Designing a minibinder against thiosulfate sulfurtransferase

A cysteine in a glycine-rich loop marks this site on thiosulfate sulfurtransferase, an enzyme that transfers sulfur. The binder is a helical protein of 88 residues.

Target sequence: MVKFISVNELKERLSGGQQSYVLADCRFLLNDPAAGEAVYAAGHIPGAVYVHLERDLSGPKRPDGAGGRHPLPDPSKLAVRLGSLGIGNGTTVIAYDDQGGAYAARLMWLLQWLGHDGERLIAAGGFAAWQASGGESSAAVPSPAAVQFTPHVQEGLAVDAAYVRERIGRSDVTIIDSREAPRYRGEIEPIDPKAGHVPSAINRFWKEGFDEDGMLKPARSQLERFAGLAADDEIIVYCGSGVTATPNFFALQSAGFTNVKLYAGSWSDWISYEGNAVATGEEE

Starting binder: MFEELLEKFERFVKRMGPNDASVAMMAKSIALMVLEKGIKDPALREFFKDLIDLSGETGYAKILSEKFKEMGPEALKVFFDALNEMQQ

The two are predicted to dock like this:
Amino acid sequence: MVKFISVNELKERLSGGQQSYVLADCRFLLNDPAAGEAVYAAGHIPGAVYVHLERDLSGPKRPDGAGGRHPLPDPSKLAVRLGSLGIGNGTTVIAYDDQGGAYAARLMWLLQWLGHDGERLIAAGGFAAWQASGGESSAAVPSPAAVQFTPHVQEGLAVDAAYVRERIGRSDVTIIDSREAPRYRGEIEPIDPKAGHVPSAINRFWKEGFDEDGMLKPARSQLERFAGLAADDEIIVYCGSGVTATPNFFALQSAGFTNVKLYAGSWSDWISYEGNAVATGEEE
Amino acid sequence: MFEELLEKFERFVKRMGPNDASVAMMAKSIALMVLEKGIKDPALREFFKDLIDLSGETGYAKILSEKFKEMGPEALKVFFDALNEMQQ
């Protein structure tokens, strides 16, 4: 579970002392992987550590494309990195980014995947909202005391292409494409070499789960977005590379859906297998 | 700075892989997104239409780079703004 918090709630939590939390700056640009760390170095919320999508929250890409553009990291390597940032199993983690919370949500999904049992909070509106509220900026890089993070992999939270293939067309499984509708329909594809979607997938664009302030919409609004899904059916969310599907994962959890899984390799993985079918347009 | 934008563009194109078809799909998609939003500048509008029209040409990645160098920094800014609107 993740909670989206306002800038005002963030300020309240930060004023209570830093020993009770770790604050993570997850700013990242897909087309310029160095940009997030550069803006972090120029200024960030005081006390924030930098967390990099590709270096920290992803494993190495395979030459054949299998696993997608942001494959899941090795659990032991991620656990060491989390511990080096002061994140233990029960640590409150607060994260922000500049892309609607999607990169912060990737961190939170990975924490849940490894059995983290502390609070997981995303600051709505990111660094821009912090600055607009009069929040101070710091260039100081913190040196948190290292702790141990012990990974307890939640095996059922992530699925691969073979798992998804076996569930195409099943009435008790829903596959959700979290990307923009034109990419889902196959009309545009500015990132991956093939356009379209996984057969049987429906489209629920992840940004529609959020209001103008970057807060997650209430559970009733999420139930409307996901109308027609049974609460105990198996639900598999994906996107291009397993990042922007994580906001939909948490939106579903917030609405009471109990059997939600991430297809972590997502579209970029799916299209790396010649035998995988591609659908376009709407599903019937 | 324009040189910095060109370097970012060339790095991005290299990330698309070694073939013109992938680069053409990317550039055509972004040009369609830009044109759908509407561009008031007639020169920029024509530029993005040309990117679509040329997307079938052999050596498209090189043609694309030359087109952006010739057009200047505003075209690259419009291109990257559209790309940044897309999520992973």

Every structure and every verdict on binding here comes from computation rather than experiment.

At the start, the binder's first and fifth helices meet the target loop around Asn31, and its second helix lies along the loop around Pro190. Its tail reaches toward the Cys239 loop. Each trial mutates the parent, meaning the best design so far.

What happens when M25Y, F80V and Q87L are made together? The variant comes out behind in the prediction. In the parent, binder Met25 rests against target Glu189 and Phe80 against Asn31, while Gln87 touches Trp206, Lys207 and Thr244 and hydrogen-bonds through its backbone to Glu180 and Arg183. The variant cannot be placed reliably, so its contacts offer no explanation. The starting design remains the parent.

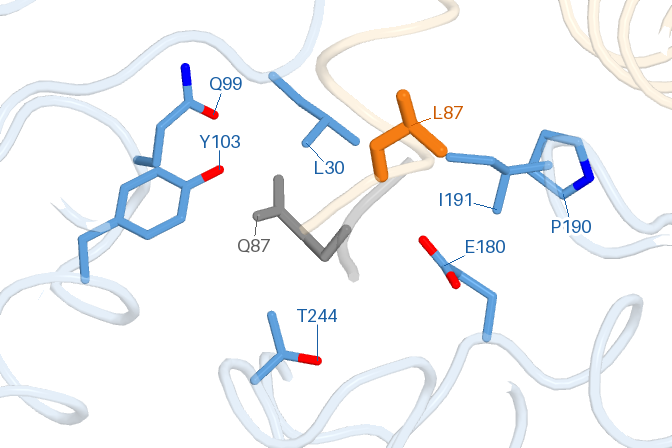
Q87L, with the old side chain in gray, the new one in orange and target residues, including Gln99, Tyr103 and Thr244, in blue. In every panel, a dashed line is a polar contact in that particular model; only those that persist from model to model count as bonds in the text.

How do F12L, R15M and M26Y fare? They also finish behind in the prediction and are dropped. Binder Phe12 had touched target Asn31, Met26 had touched Pro190, and Arg15 had a salt bridge to Glu54 and a hydrogen bond to the Leu30 backbone. Methionine cannot form that salt bridge, a possible cost, but the variant's placement is too uncertain to tell.

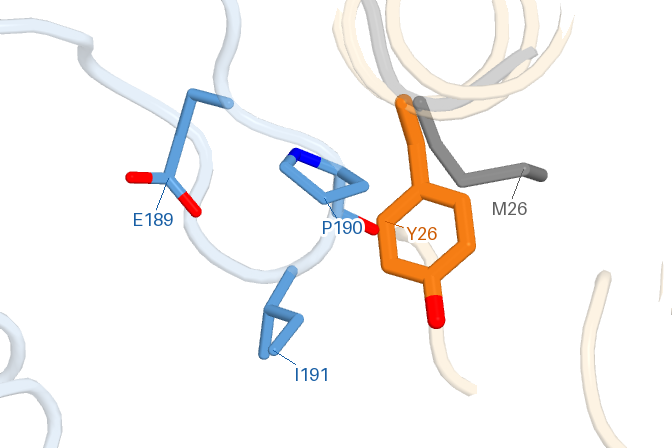
M26Y, laid onto the earlier design's pose, beside target Glu189, Pro190 and Ile191.

What about S29E with F80Y? The prediction puts the pair behind, again without a dependable binding position, and the parent stays. Binder Ser29 sits against target Ile188, Glu189 and Pro190 and hydrogen-bonds to the Glu189 backbone. Glutamate may be too large and too negative for that spot, though the hydroxyl added to Phe80, beside target Asn31, could also matter.

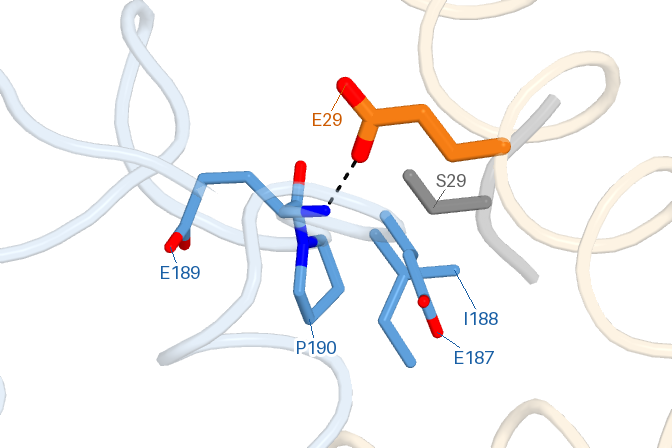
S29E beside target Glu187, Ile188, Glu189 and Pro190.

Where do M25K and M86R leave the design? It lands behind in the prediction and is set aside. Binder Met25 had touched target Glu189, and Met86 had nestled among Glu180, Arg183, Ile188 and Pro190. Positive charges might seem to suit those glutamates, but Arg86 could equally clash with Arg183. No trustworthy arrangement emerges to settle this.

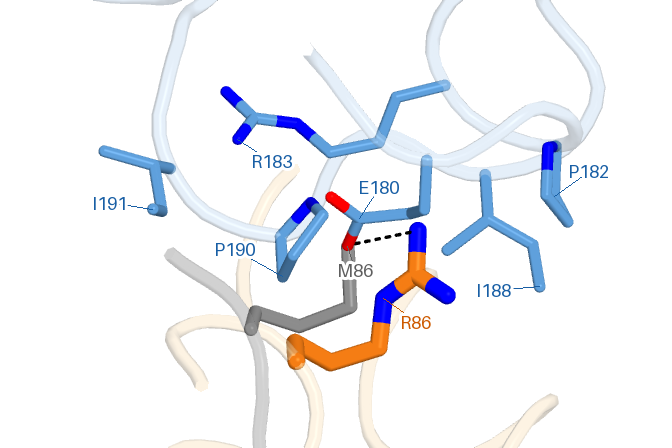
M86R with target Glu180, Arg183, Ile188 and Pro190.

What is the effect of K8R, N84T and Q88D? This variant comes out ahead in the prediction and becomes the parent. Binder Arg8 touches target Asp32 as lysine did, with a hydrogen bond to Asn31 in place of the salt bridge. Thr84 keeps the hydrogen bond to Asn31 and adds contact with Leu29. Asp88 retains glutamine's hydrogen bonds to His70, Gly240, Ser241 and Thr244 and gains a salt bridge to Arg69. Negative charge plausibly suits this pocket, but the three mutations share the credit.

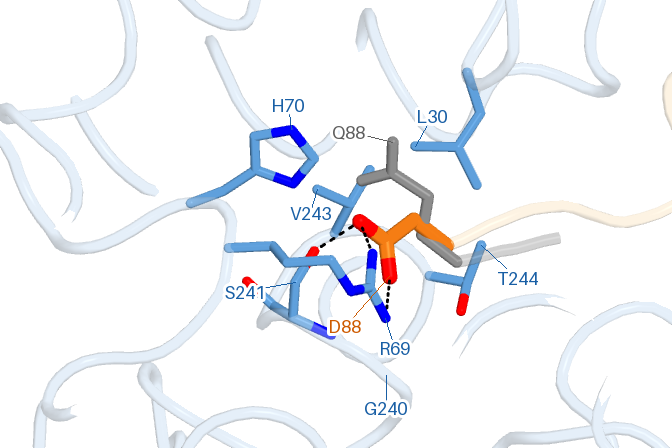
Q88D with target Arg69, His70, Gly240, Ser241 and Thr244.

How does M16Y do alongside T84N, which restores the original asparagine? The pair moves ahead in the prediction and is carried forward. Binder Met16 only touched target Ile191, whereas Tyr16 also hydrogen-bonds to the backbone of Pro190 and Ile191. Asn84 meets Leu29 and Asn31 just as threonine did. That suggests tyrosine is the source of the gain, although it is not tested alone.

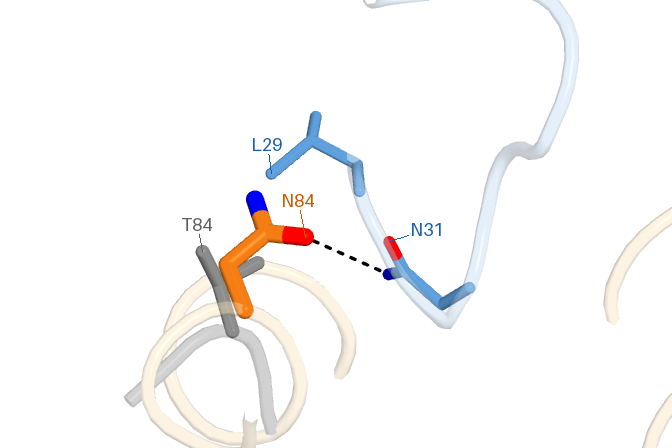
T84N beside target Leu29 and Asn31.

What follows from Y16R and L83V? The design falls behind in the prediction, and neither is kept. Binder Arg16 reproduces tyrosine's contacts with target Pro190 and Ile191, and Val83 still touches Asn31, so the mutated positions do not explain the result. Elsewhere, binder Met26 loses Pro190 and Asn84 loses its hydrogen bond to Asn31, hinting at a shifted fit.

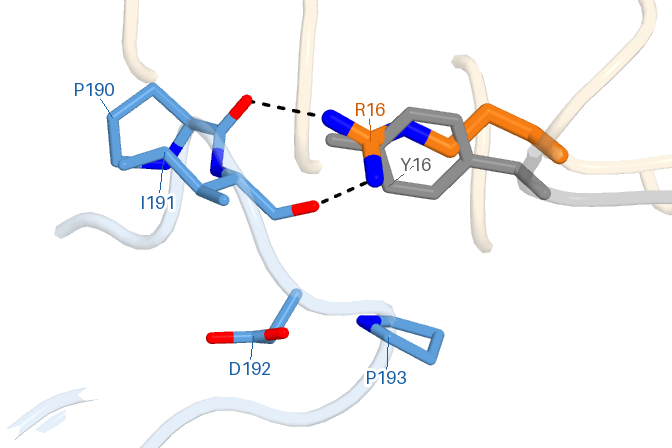
Y16R along target Pro190, Ile191, Asp192 and Pro193.

What does R15D do by itself? It comes out behind in the prediction, so arginine stays. In this comparison, neither side chain holds a steady target contact, though binder Tyr16 moves its hydrogen bonds to the backbone of Glu189 and Asp192. One inference is that the nearby acidic target surface prefers a positive residue here even without a fixed partner.

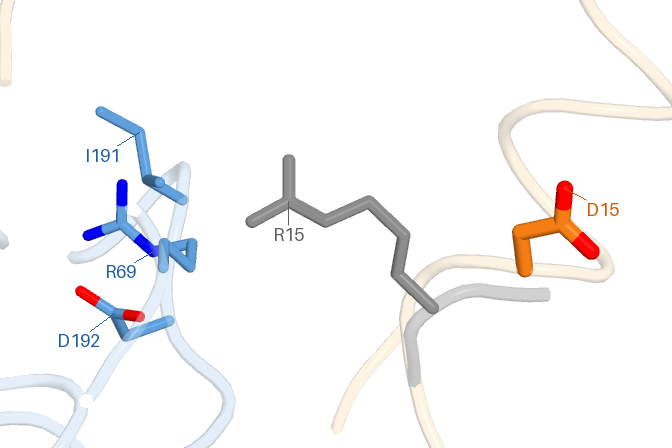
R15D with target Arg69, Ile191 and Asp192.

How do M25D and M86L compare with the parent? They end up far behind in the prediction and are discarded. Binder Asp25 loses methionine's contacts with target Glu189 and Ala195, perhaps repelled by the glutamate. Leu86 still touches Pro190 and Ile191 but no longer reaches Glu180 or Arg183. Binder Tyr16 also lets go of Pro190 and Ile191, so the losses spread beyond the mutated positions.

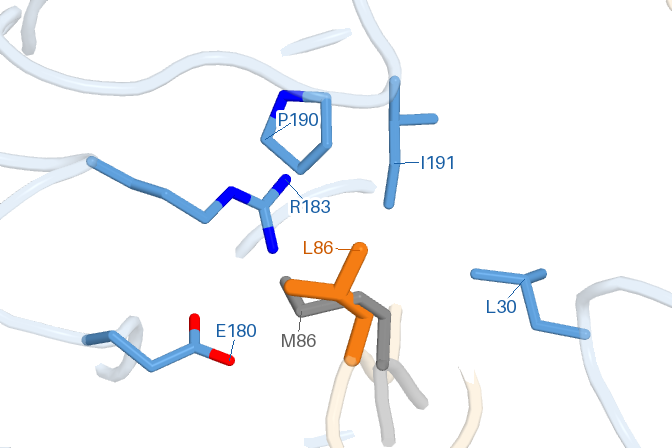
M86L with target Glu180, Arg183, Pro190 and Ile191.

And M86F alone? Phenylalanine comes out ahead in the prediction and joins the parent. It touches the same target residues as methionine: Glu180, Arg183, Pro190 and Ile191. Since this is the only mutation, it earns the credit. A broad, rigid ring probably fills the space better than flexible methionine, while offering more reach than leucine and none of arginine's charge.

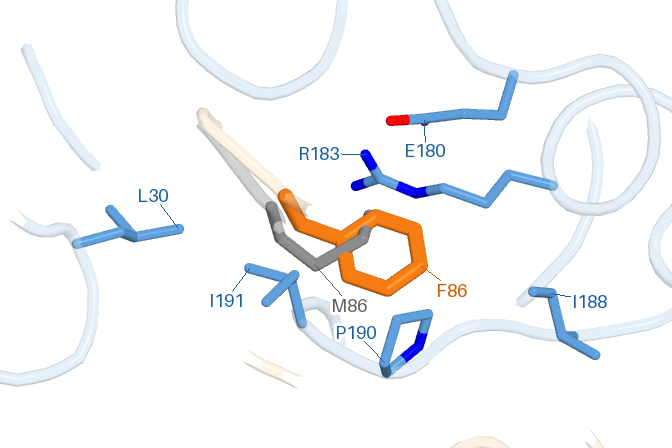
M86F among target Glu180, Arg183, Ile188, Pro190 and Ile191.

What comes of R8K, M25N and D88I? In the prediction they trail the parent, which is retained. Binder Lys8 touches target Asp32 but lacks the salt bridge that Arg8 makes in this parent. Asn25 gives up contact with Glu189 and Lys194 and hydrogen-bonds to the backbone of Asp192 and Pro193. Ile88 abandons aspartate's hydrogen bonds to Ser241, Val243 and Thr244 and lies against Leu30 and Ile191. Losing that polar network is the likeliest cost, as a hydrocarbon side chain cannot replace it.

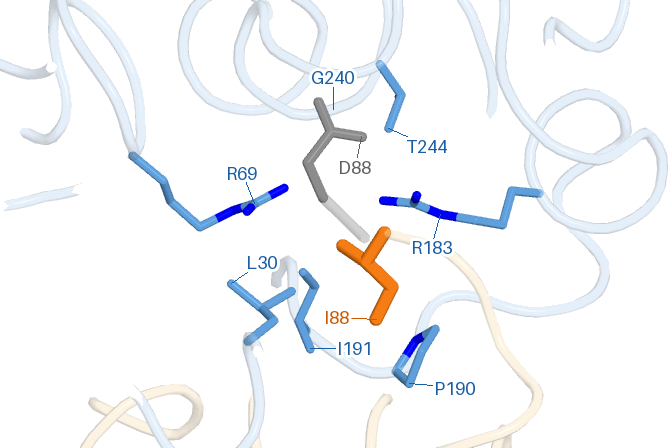
D88I with target Leu30, Arg69, Ile191, Gly240 and Thr244.

How does the design respond to R15F and Q87W? It drops far behind in the prediction, and both are rejected. Binder Phe15 trades a hydrogen bond to the target Leu30 backbone for contact with Arg69. Trp87 reaches Phe205, Lys207 and Thr244 but loses glutamine's hydrogen bonds to Gln99 and Tyr103, its backbone bonding to Glu180 and Arg183 instead. The added bulk apparently does not repay the lost polar interactions, though either mutation could dominate.

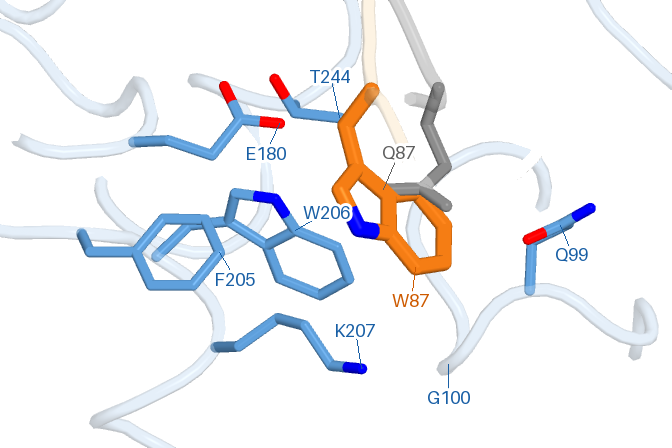
Q87W with target Gln99, Phe205, Trp206, Lys207 and Thr244.

What do F2L and V23A bring? The variant comes out ahead in the prediction and takes over as parent. Neither position touches the target steadily, before or after. Binder Phe12 gains contact with target Ile191, and Tyr16 gains Arg69 while losing its hydrogen bonds to Pro190 and Ile191. The smaller side chains may let the helices settle differently, but the contacts give no clear cause.

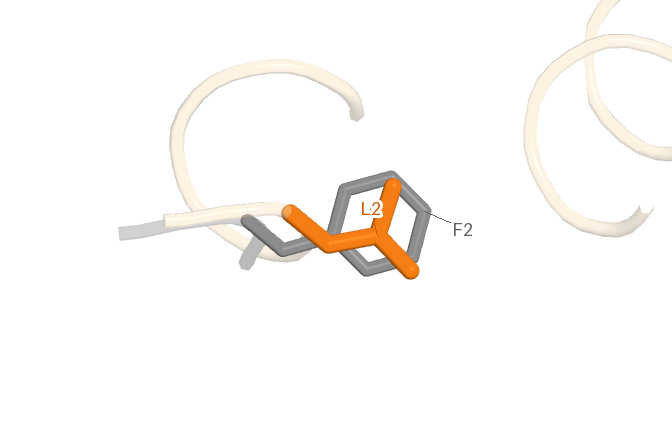
F2L, with no target residue close enough to be drawn.

Where do S22H, M25L and L54K stand? They place ahead in the prediction, and all are adopted. Binder Ser22 only grazed target Pro193, but His22 lies against Asp192 and Pro193 and hydrogen-bonds to the Ile191 backbone. Leu25 keeps methionine's contact with Glu189 and adds Pro193 and Lys194. Binder position 54 makes no lasting contact either way. Fuller coverage of this loop is a reasonable explanation, though no mutation is isolated.

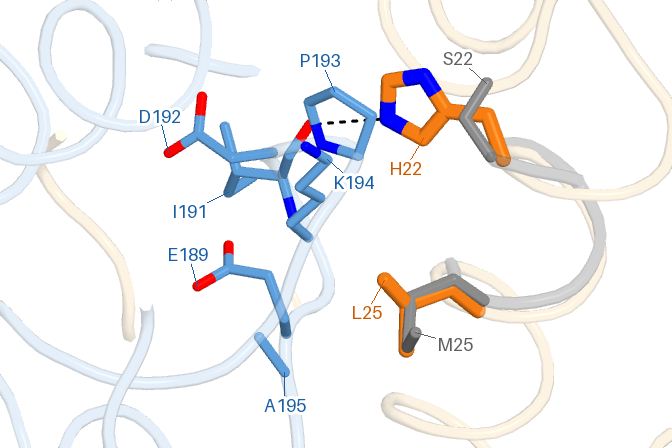
S22H and M25L along target Glu189, Ile191, Asp192, Pro193 and Lys194.

What results from R11K, R15F and L83M? The prediction leaves them far behind, and the parent is unchanged. Binder Lys11 loses arginine's salt bridge to target Asp32 despite keeping the charge. Phe15 loses the bridge to Glu54 and leans on Lys61, while Met83 touches Asn31 as leucine did. The broken salt bridges probably outweigh any relief from removing Arg15's like charge near Lys61.

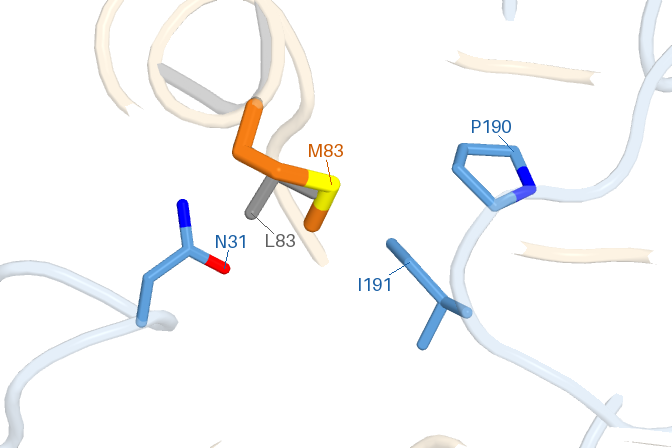
L83M with target Asn31, Pro190 and Ile191.

How do R11N and F80Y perform? They come out far behind in the prediction and are not carried forward. Binder Asn11 has no steady partner where arginine paired with target Asp32. Tyr80 only brushes Asn31, which phenylalanine lay against, and binder Arg8 loses its hydrogen bond to that residue. Both mutations seem to loosen the hold on the same loop.

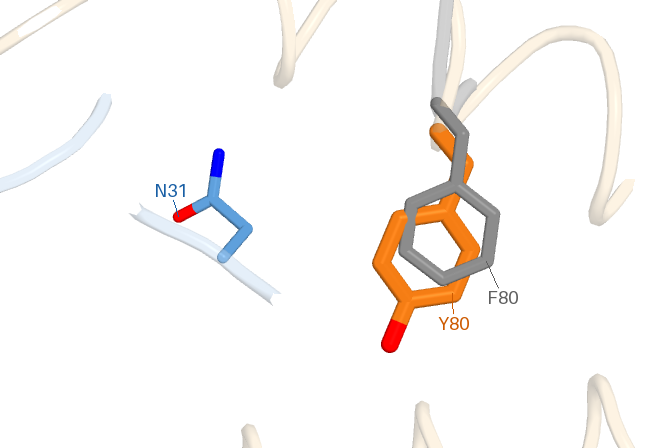
F80Y beside target Asn31.

The best design overall carries F2L, K8R, M16Y, S22H, V23A, M25L, L54K, M86F and Q88D. It comes out far ahead of the start in the prediction, with a confidently modelled interface.

Final binder: MLEELLERFERFVKRYGPNDAHAALMAKSIALMVLEKGIKDPALREFFKDLIDKSGETGYAKILSEKFKEMGPEALKVFFDALNEFQD

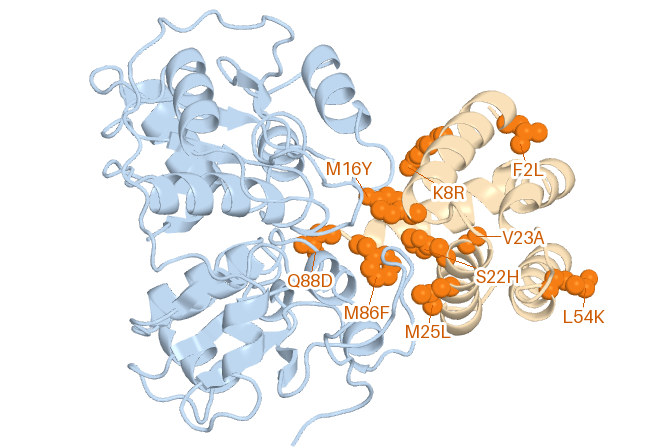
The final complex, with the target in pale blue, the binder in pale orange and side chains that differ from the start as orange spheres.

For the target's Cys239 loop, the predictions favor a binder tail ending in a small acidic residue, Asp88, that hydrogen-bonds to Ser241, Thr244 and the loop backbone. Beside it, they favor polar Gln87 facing target Gln99 and Tyr103, and aromatic Phe86 between Arg183 and Pro190.

Along the target's Ile188 to Lys194 stretch, they favor binder Tyr16, His22 and Leu25, with a small Ser29 and nonpolar Met26, Ile30 and Met33. Around target Asn31, they favor binder Phe12, Phe80 and Leu83 for close contact and Asn84 for a hydrogen bond. Arginines at binder positions 8, 11 and 15 complement target Asp32 and Glu54.

The predictions argue against replacing those arginines, putting hydrophobic residues at binder positions 87 or 88, placing charges at 25, 29 or 86, and changing Phe80. Most of these warnings rest on combined mutations, and only the preferences for phenylalanine over methionine at 86 and arginine over aspartate at 15 come from single changes.